User: The target is a TerD domain-containing protein from Perkinsus olseni, possibly just one domain of it. What site does this 87-residue minibinder cover?

Target sequence: MAGYSGRGYHLRNASLTQQIVCGLGWDTTFGQVDVDVSCVLMDKSGEVLETVFFGNLRSERRHSAVGAVVHTGDNLTGEGSGDDEQVILHMDQFGPSVYNIFFVINIYTRGVTFAQVANPYCRVVDASTGAELCRYRLNDAGQQNALVIARLARNPTGNFGFHALGVSSRGTIWKDTVPDLQRLVQTPTGQFLGSQMTLNFAGAPPSQGAAGNPQVSS

Starting binder: SEEERERFRRRVEEKLPRVGRKFKRFYESEGKPFDLEEVKSIVLSDDILDLLRERGSDAEFDAVLKRRGLSEDKREMLVQLLMSLLQ

Co-folded model of the target and the binder:
Amino acid sequence: MAGYSGRGYHLRNASLTQQIVCGLGWDTTFGQVDVDVSCVLMDKSGEVLETVFFGNLRSERRHSAVGAVVHTGDNLTGEGSGDDEQVILHMDQFGPSVYNIFFVINIYTRGVTFAQVANPYCRVVDASTGAELCRYRLNDAGQQNALVIARLARNPTGNFGFHALGVSSRGTIWKDTVPDLQRLVQTPTGQFLGSQMTLNFAGAPPSQGAAGNPQVSS
Amino acid sequence: SEEERERFRRRVEEKLPRVGRKFKRFYESEGKPFDLEEVKSIVLSDDILDLLRERGSDAEFDAVLKRRGLSEDKREMLVQLLMSLLQ
Repeated sequence: MAGYSGRGYHLRNASLTQQIVCGLGWDTTFGQVDVDVSCVLMDKSGEVLETVFFGNLRSERRHSAVGAVVHTGDNLTGEGSGDDEQVILHMDQFGPSVYNIFFVINIYTRGVTFAQVANPYCRVVDASTGAELCRYRLNDAGQQNALVIARLARNPTGNFGFHALGVSSRGTIWKDTVPDLQRLVQTPTGQFLGSQMTLNFAGAPPSQGAAGNPQVSS
Repeated sequence: SEEERERFRRRVEEKLPRVGRKFKRFYESEGKPFDLEEVKSIVLSDDILDLLRERGSDAEFDAVLKRRGLSEDKREMLVQLLMSLLQ
């Protein structure tokens, strides 16, 4: 499904089988661009607990179960219609300190922006149901080199809600995005912080004051 | 066979530059040196290539690197890089 709303909504009750997948793909015929996806785990206050990325492929920290987050690495060929890289979340394996989960994308090559990447996309899928929660055409980010794709955040009942964001950030490594992530943690769900580079997937977040109560939509 | 080993070596050689650039960028941002030529030499050594082909574990990679006398910091980086190449 191309294009996505910026709506937040509650994930169903996490079961042993609920699996969220953030997939990243691009045209590999040029083989030149170092794009990668990272999953940043934060506590309620926005302190980084652990980050799963190309340099740390599995969650190993005490705050999440070992392997609650897995980065599948680079797909050399890009063959077929599948994603070139994936980050996989096992939603039932997060410890109580994990309150925020962010997917971020960086171009690790200095001086390169998403406008220069061949046919890049990112999508988030609930693999348990097959539902595609959001999809972004990354070249619509234009002159940016970092994006915050989505946030999964605990609601007052302790269950995670999914929040499509699609906002720009900064830097060539995931650590450079952390101040923007921390700002997002302090912002009520349903608001986007300050990005004038809203991706094609812009939309008003759900109303503030409650965990997202999404309208069911395609 | 020697043909299979050589095909595997070439596949690693094709993948290594992308992975190496990402690791170089990240580790230099941490203020740590990253010597791409040293990394290439280690990754393409026969014992490491054999482990990659057999899809070795992080512990197995660490053990080989430790026998080479590499520092803990360098071993941690190389283990993650090698595991990334397995994908």

Reply: The site is mostly loops. The target offers an acidic patch (Asp34, Asp36, Glu85), a loop from Phe53 to Arg58, and a flank including Tyr108, Arg110, Ile173, Trp174 and Lys175. The binder faces it mainly with helices 1 and 5. All structures and binding effects here are computed, with no experimental test.

User: In the binder, Arg18 on helix 1 forms a salt bridge with target Asp74, and Ser84 on helix 5 grazes target Phe54 and Leu57. Is Arg18→Asn with Ser84→Thr an improvement?

Reply: No, it's predicted to be on par, so neither edit stays. Asn18 rests against target Gln32, and Thr84 hydrogen-bonds to the target's Phe54 backbone. The new contacts may offset the lost salt bridge.

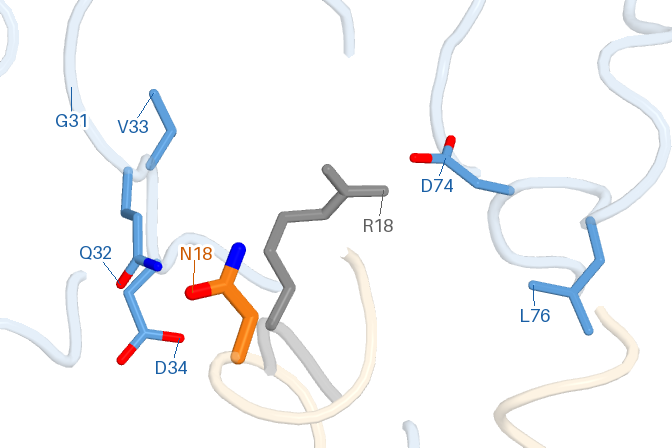
Arg18→Asn near target Gln32 and Asp74, with the old side chain gray, the new one orange and target residues blue. In every panel, a dashed line is a polar contact in that particular model; the description keeps to bonds found in a majority of the models.

User: Describe the change in predicted affinity from Arg18→Lys alone, at that same bridge to target Asp74.

Reply: Predicted affinity holds steady, and Arg18 stays. Lys18 only brushes target Trp26, Asp34 and Glu85, suggesting that the bridge contributes little.

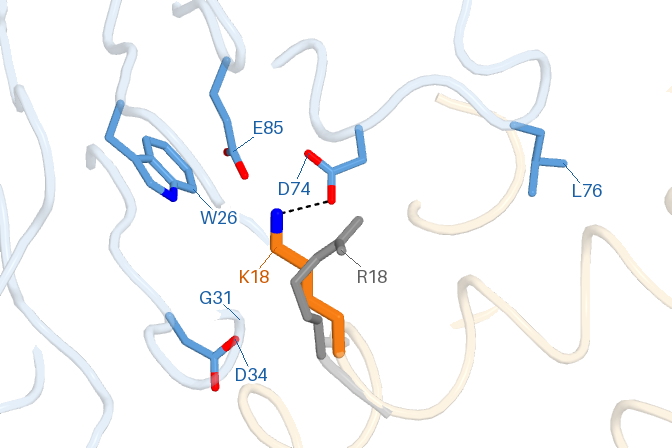
Arg18→Lys with target Trp26, Asp34, Asp74 and Glu85.

User: Binder Lys22 lies against target Asp34, Asp36 and Phe54, forming salt bridges with Asp36 and Glu85. Does Lys22→Glu do anything to binding?

Reply: Yes, it greatly weakens predicted binding and is dropped. The variant can't be placed reliably, probably because the acidic patch repels a carboxylate.

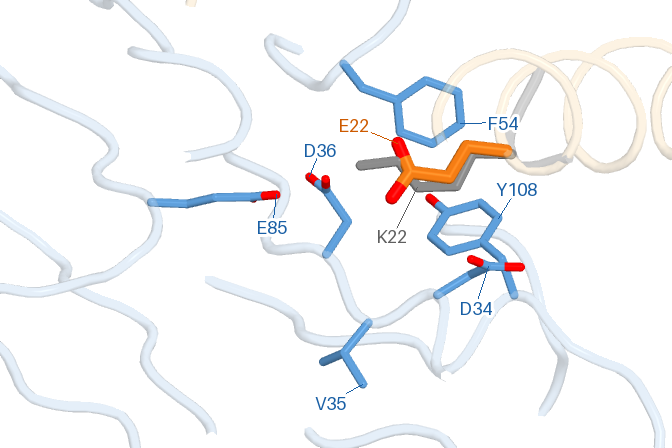
Lys22→Glu laid onto the earlier pose, near target Asp34, Asp36 and Glu85.

User: Binder Gln80, on helix 5, touches target Gly55 and hydrogen-bonds to the backbone of Asn56 and Leu57. Sort Gln80→Leu: stronger binder, weaker binder or no change.

Reply: Weaker binder, by prediction, so Gln80 stays. No dependable pose emerges. Leucine is similar in size but lacks the amide, so the lost hydrogen bonds are a likely cause.

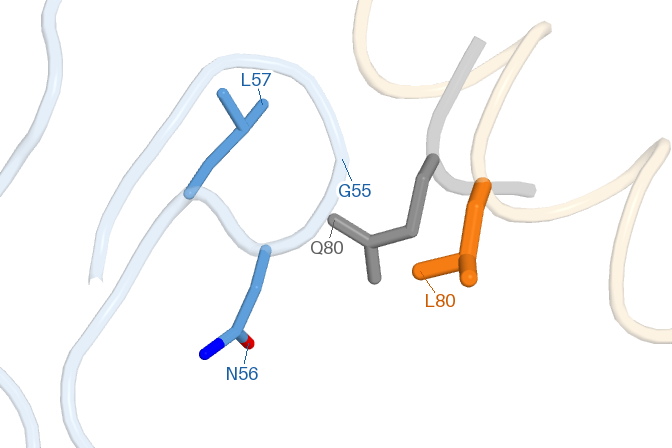
Gln80→Leu beside target Gly55, Asn56 and Leu57.

User: Binder Glu76, also on helix 5, has no consistent target contact. Is the binder worse after Glu76→Phe?

Reply: No, it's predicted to bind better and becomes the best design so far. Phe76 only skims target Gly55 and Asn56, while binder Phe26 loses contact with target Ile173. These contacts don't readily explain the gain.

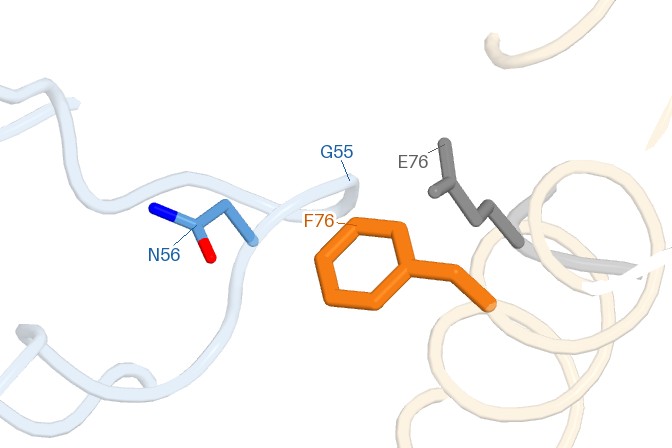
Glu76→Phe beside target Gly55 and Asn56.

User: With Phe76 in place, binder Lys22 touches target Asp34, Phe54 and Tyr108 and pairs with Asp36. Does Lys22→Glu weaken binding here?

Reply: Yes, predicted binding drops sharply again, with no trustworthy pose. Lys22 stays, and charge repulsion remains the likely explanation.

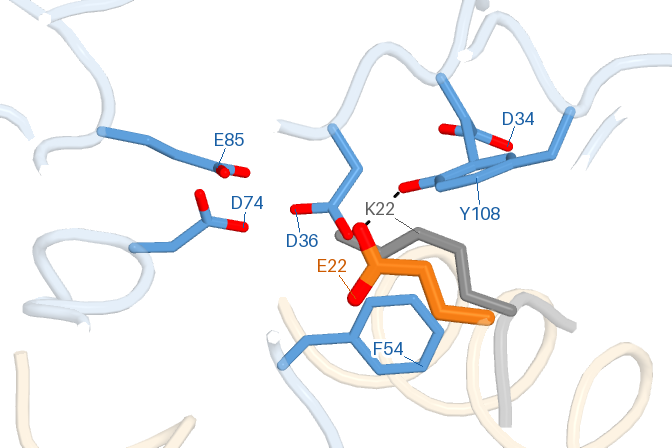
Lys22→Glu with target Asp34, Asp36, Phe54 and Tyr108.

User: Binder Phe26, on helix 1, sits against target Phe53 and Phe54. Is Phe26→Asp an improvement over the best design so far?

Reply: No, it's a large predicted step backward and is discarded. The binder's placement becomes uncertain. A small charged group is probably a poor substitute for a ring against two aromatic side chains.

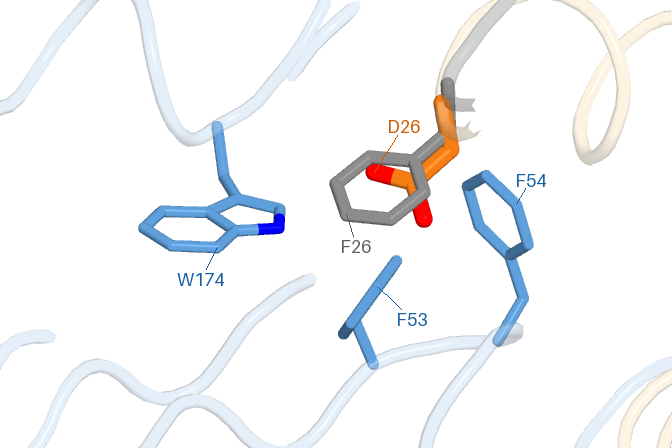
Phe26→Asp laid onto the earlier pose, near target Phe53, Phe54 and Trp174.

User: Binder Glu72, on helix 5, makes no lasting target contact. How does predicted affinity change with Glu72→Pro?

Reply: Predicted affinity holds steady, and Glu72 stays. Pro72 doesn't engage the target either. Proline often disrupts helices, but this position seems to tolerate it.

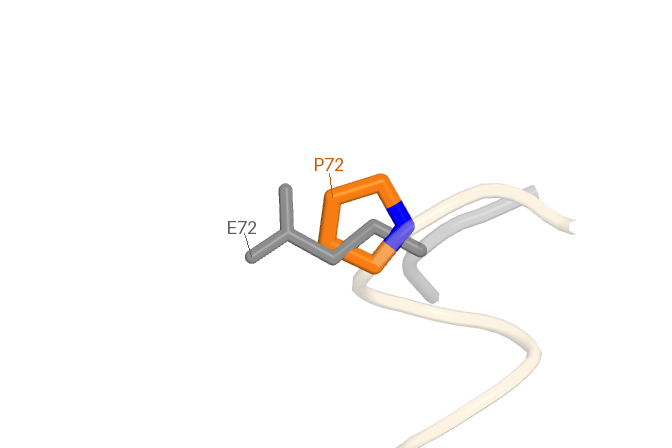
Glu72→Pro, with no target residue close enough to draw.

User: Binder Arg21 lightly touches target Gln32 and Asp34, as binder Phe76 does target Gly55 and Asn56. Does Arg21→Lys with Phe76→Asn affect binding at all?

Reply: Yes, the pair weakens modelled binding and isn't kept. Lys21 still grazes target Asp34, while Asn76 has no stable contact. Losing the ring that helped earlier is a plausible cause, but this trial doesn't separate the edits.

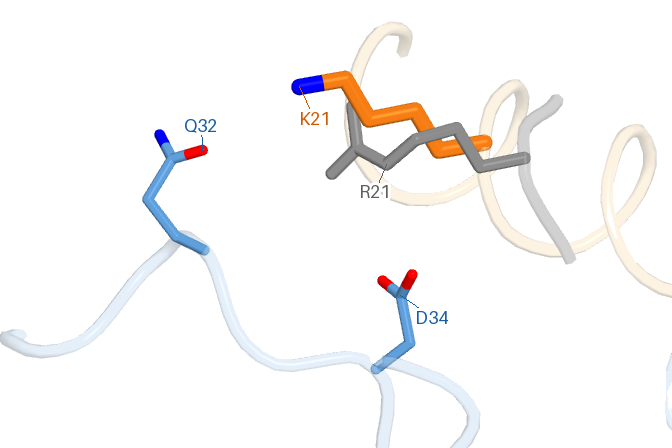
Arg21→Lys near target Gln32 and Asp34.

User: Binder Phe23 rests on target Phe54 and Gly55. Binder Gln80 meets target Gly55 and Asn56 and hydrogen-bonds to the Leu57 backbone. Is Phe23→Leu with Gln80→Ala stronger, weaker or unchanged?

Reply: Much weaker in the prediction, so both edits are dropped. There is no reliable pose. Both shrink side chains facing the same target loop, probably costing packing and a hydrogen bond, though their shares are unknown.

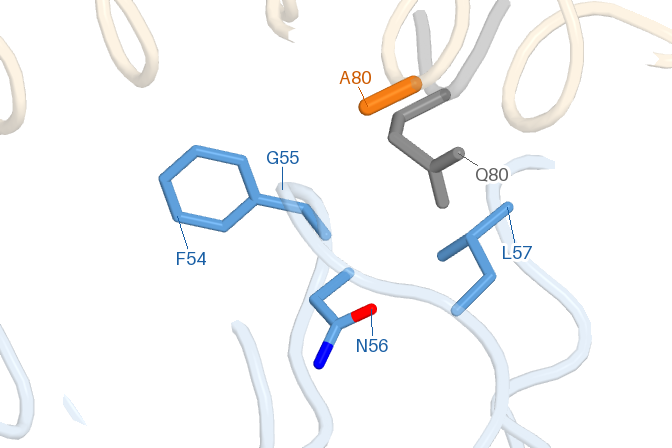
Gln80→Ala with target Phe54, Gly55, Asn56 and Leu57.

User: Binder Arg25, on helix 1, hydrogen-bonds to target Thr172 and lies near target Arg110. Is the binder worse after Arg25→Thr?

Reply: No, it's expected to bind better, making this the best design so far. Thr25 nestles against target Tyr108. A short, neutral side chain probably relieves repulsion between the two arginines, outweighing the lost hydrogen bond.

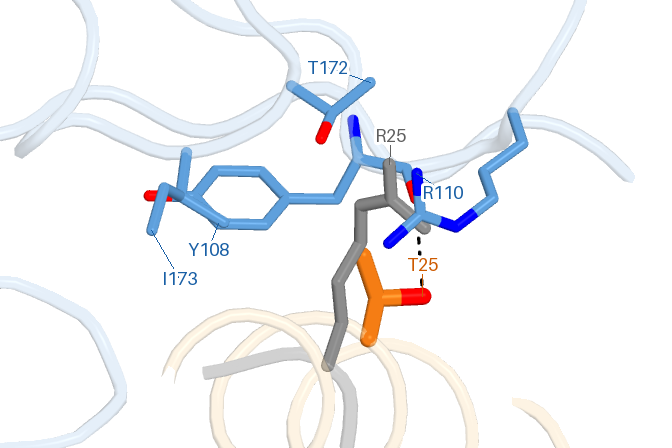
Arg25→Thr near target Tyr108, Arg110 and Thr172.

User: Binder Lys22 now contacts target Asp34 and Phe54 and pairs with Asp36, while binder Phe26 meets target Phe53, Phe54 and Trp174. Does Lys22→Arg with Phe26→Trp weaken binding?

Reply: Yes, it's predicted to, so neither stays. Arg22 bridges to target Asp36 and Glu85, and Trp26 covers target Phe53, Phe54, Gly55 and Ile173. However, binder Glu30 loses its salt bridge to target Lys175, and binder Gln80 loses its packing on target Gly55 and Asn56. Extra bulk from either edit may disturb the wider fit.

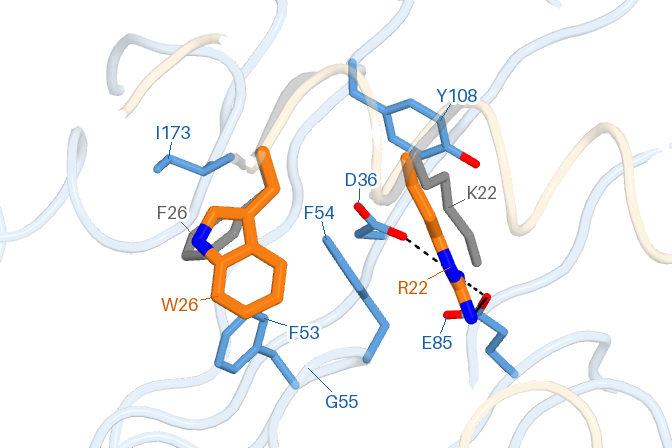
Lys22→Arg and Phe26→Trp with target Asp36, Phe53, Phe54 and Glu85.

User: Binder Arg18 now just brushes target Asp34, and binder Asp58, on helix 4, forms a salt bridge with target Arg58. Is Arg18→Lys with Asp58→Asn an improvement?

Reply: No, computed binding is on par, and neither is adopted. Lys18 keeps the faint contact, while Asn58 loses the bridge, which therefore seems dispensable here.

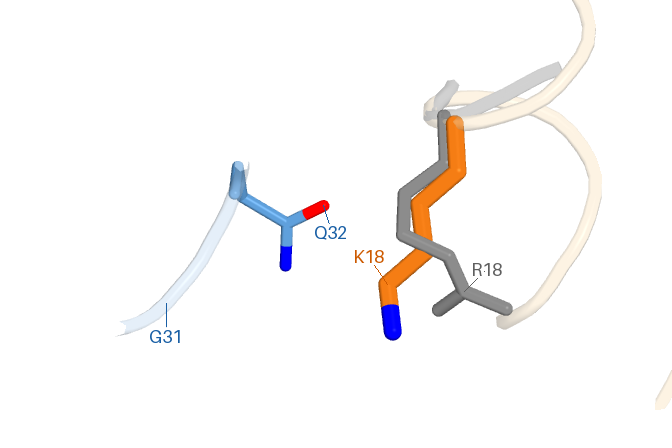
Arg18→Lys near target Gly31 and Gln32.

User: Binder Ser29, on helix 1, scarcely reaches target Ile173, and binder Ser84 grazes target Phe54 and Leu57. Describe the change in predicted affinity from Ser29→Ala with Ser84→Asn.

Reply: Predicted affinity rises greatly, and this becomes the best design so far. Ala29 presses against target Ile173, while Asn84 hydrogen-bonds to the target's Phe54 backbone and lies against Leu57. Binder Arg18 also gains contact with target Trp26 and hydrogen bonds to the backbone of Val33 and Val35. A methyl plausibly suits the nonpolar isoleucine, and an amide reaches farther than serine's hydroxyl, but neither edit can be credited alone.

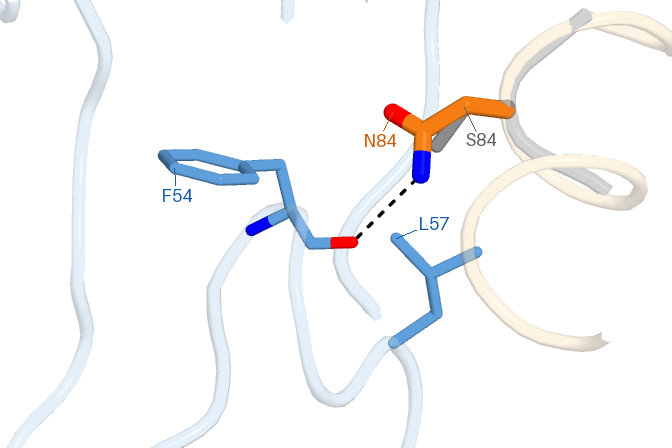
Ser84→Asn beside target Phe54 and Leu57.

User: Besides those contacts, binder Arg18 now touches target Gln32 and pairs with Glu85, while binder Asn84 holds the target's Phe54 loop. Does Arg18→Trp with Asn84→Pro do anything to binding?

Reply: Yes, it severely weakens predicted binding, and both are rejected. The binder adopts a different pose, with Trp18 on target Phe54, Leu57, His71 and Gly73, and Pro84 on target Gly55. Lost polar contacts at either position, or proline straining helix 5, could be responsible.

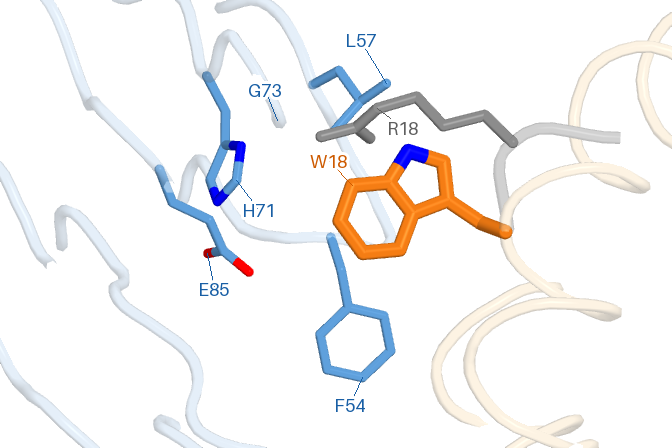
Arg18→Trp with the old binder laid onto the new pose, near target Phe54, Leu57, His71 and Gly73.

User: Binder Asn84 still bonds to the target's Phe54 backbone and touches Leu57. Sort Asn84→Ala: stronger, weaker or no change.

Reply: A much weaker predicted binder, so Asn84 stays. Ala84 still touches target Leu57 but lacks the hydrogen bond, suggesting that the bond matters here. Thr84 also bonded to that backbone without a net gain, though alongside Arg18→Asn, so geometry and context may count too.

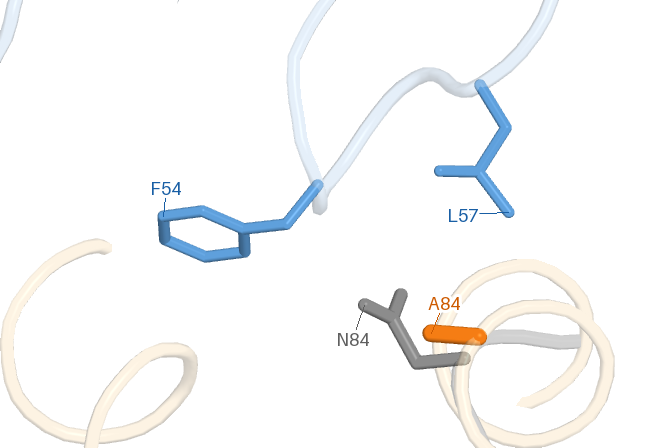
Asn84→Ala beside target Phe54 and Leu57.

User: Which design is best overall, and what does this target want from a binder?

Reply: The best carries Arg25→Thr, Ser29→Ala, Glu76→Phe and Ser84→Asn. It is predicted to bind far better than the start, with a confidently modelled interface.

Final binder: SEEERERFRRRVEEKLPRVGRKFKTFYEAEGKPFDLEEVKSIVLSDDILDLLRERGSDAEFDAVLKRRGLSEDKRFMLVQLLMNLLQ

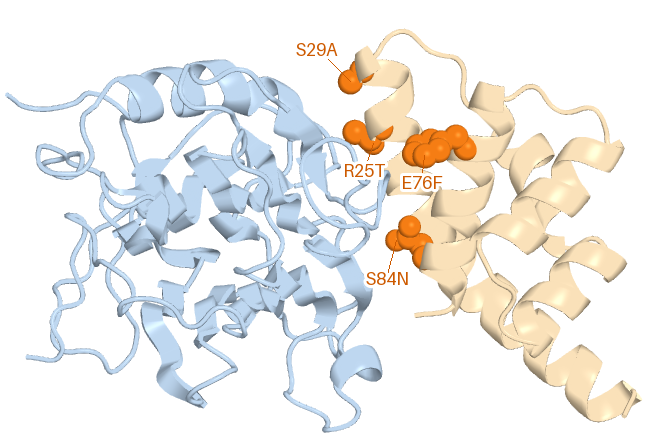
The final complex, with the target pale blue, the binder pale orange and side chains that differ from the start as orange spheres.

On binder helix 1, the predictions favor Lys22 in the target's acidic patch and Phe26 against target Phe53, Phe54 and Trp174. They prefer neutral threonine to arginine at binder position 25, near target Tyr108 and Arg110. Binder Arg18 adds polar contacts, and Phe23 and Ala29 add nonpolar ones, though their individual contributions to the final design are unresolved.

On helix 5, they favor the amides of Gln80 and Asn84, bonding to the target backbone at Leu57 and Phe54 respectively, plus the Phe76 ring beside target Asn56. They disfavor acidic residues at binder positions 22 and 26, enlarging both together, and replacing either helix 5 amide with a nonpolar side chain.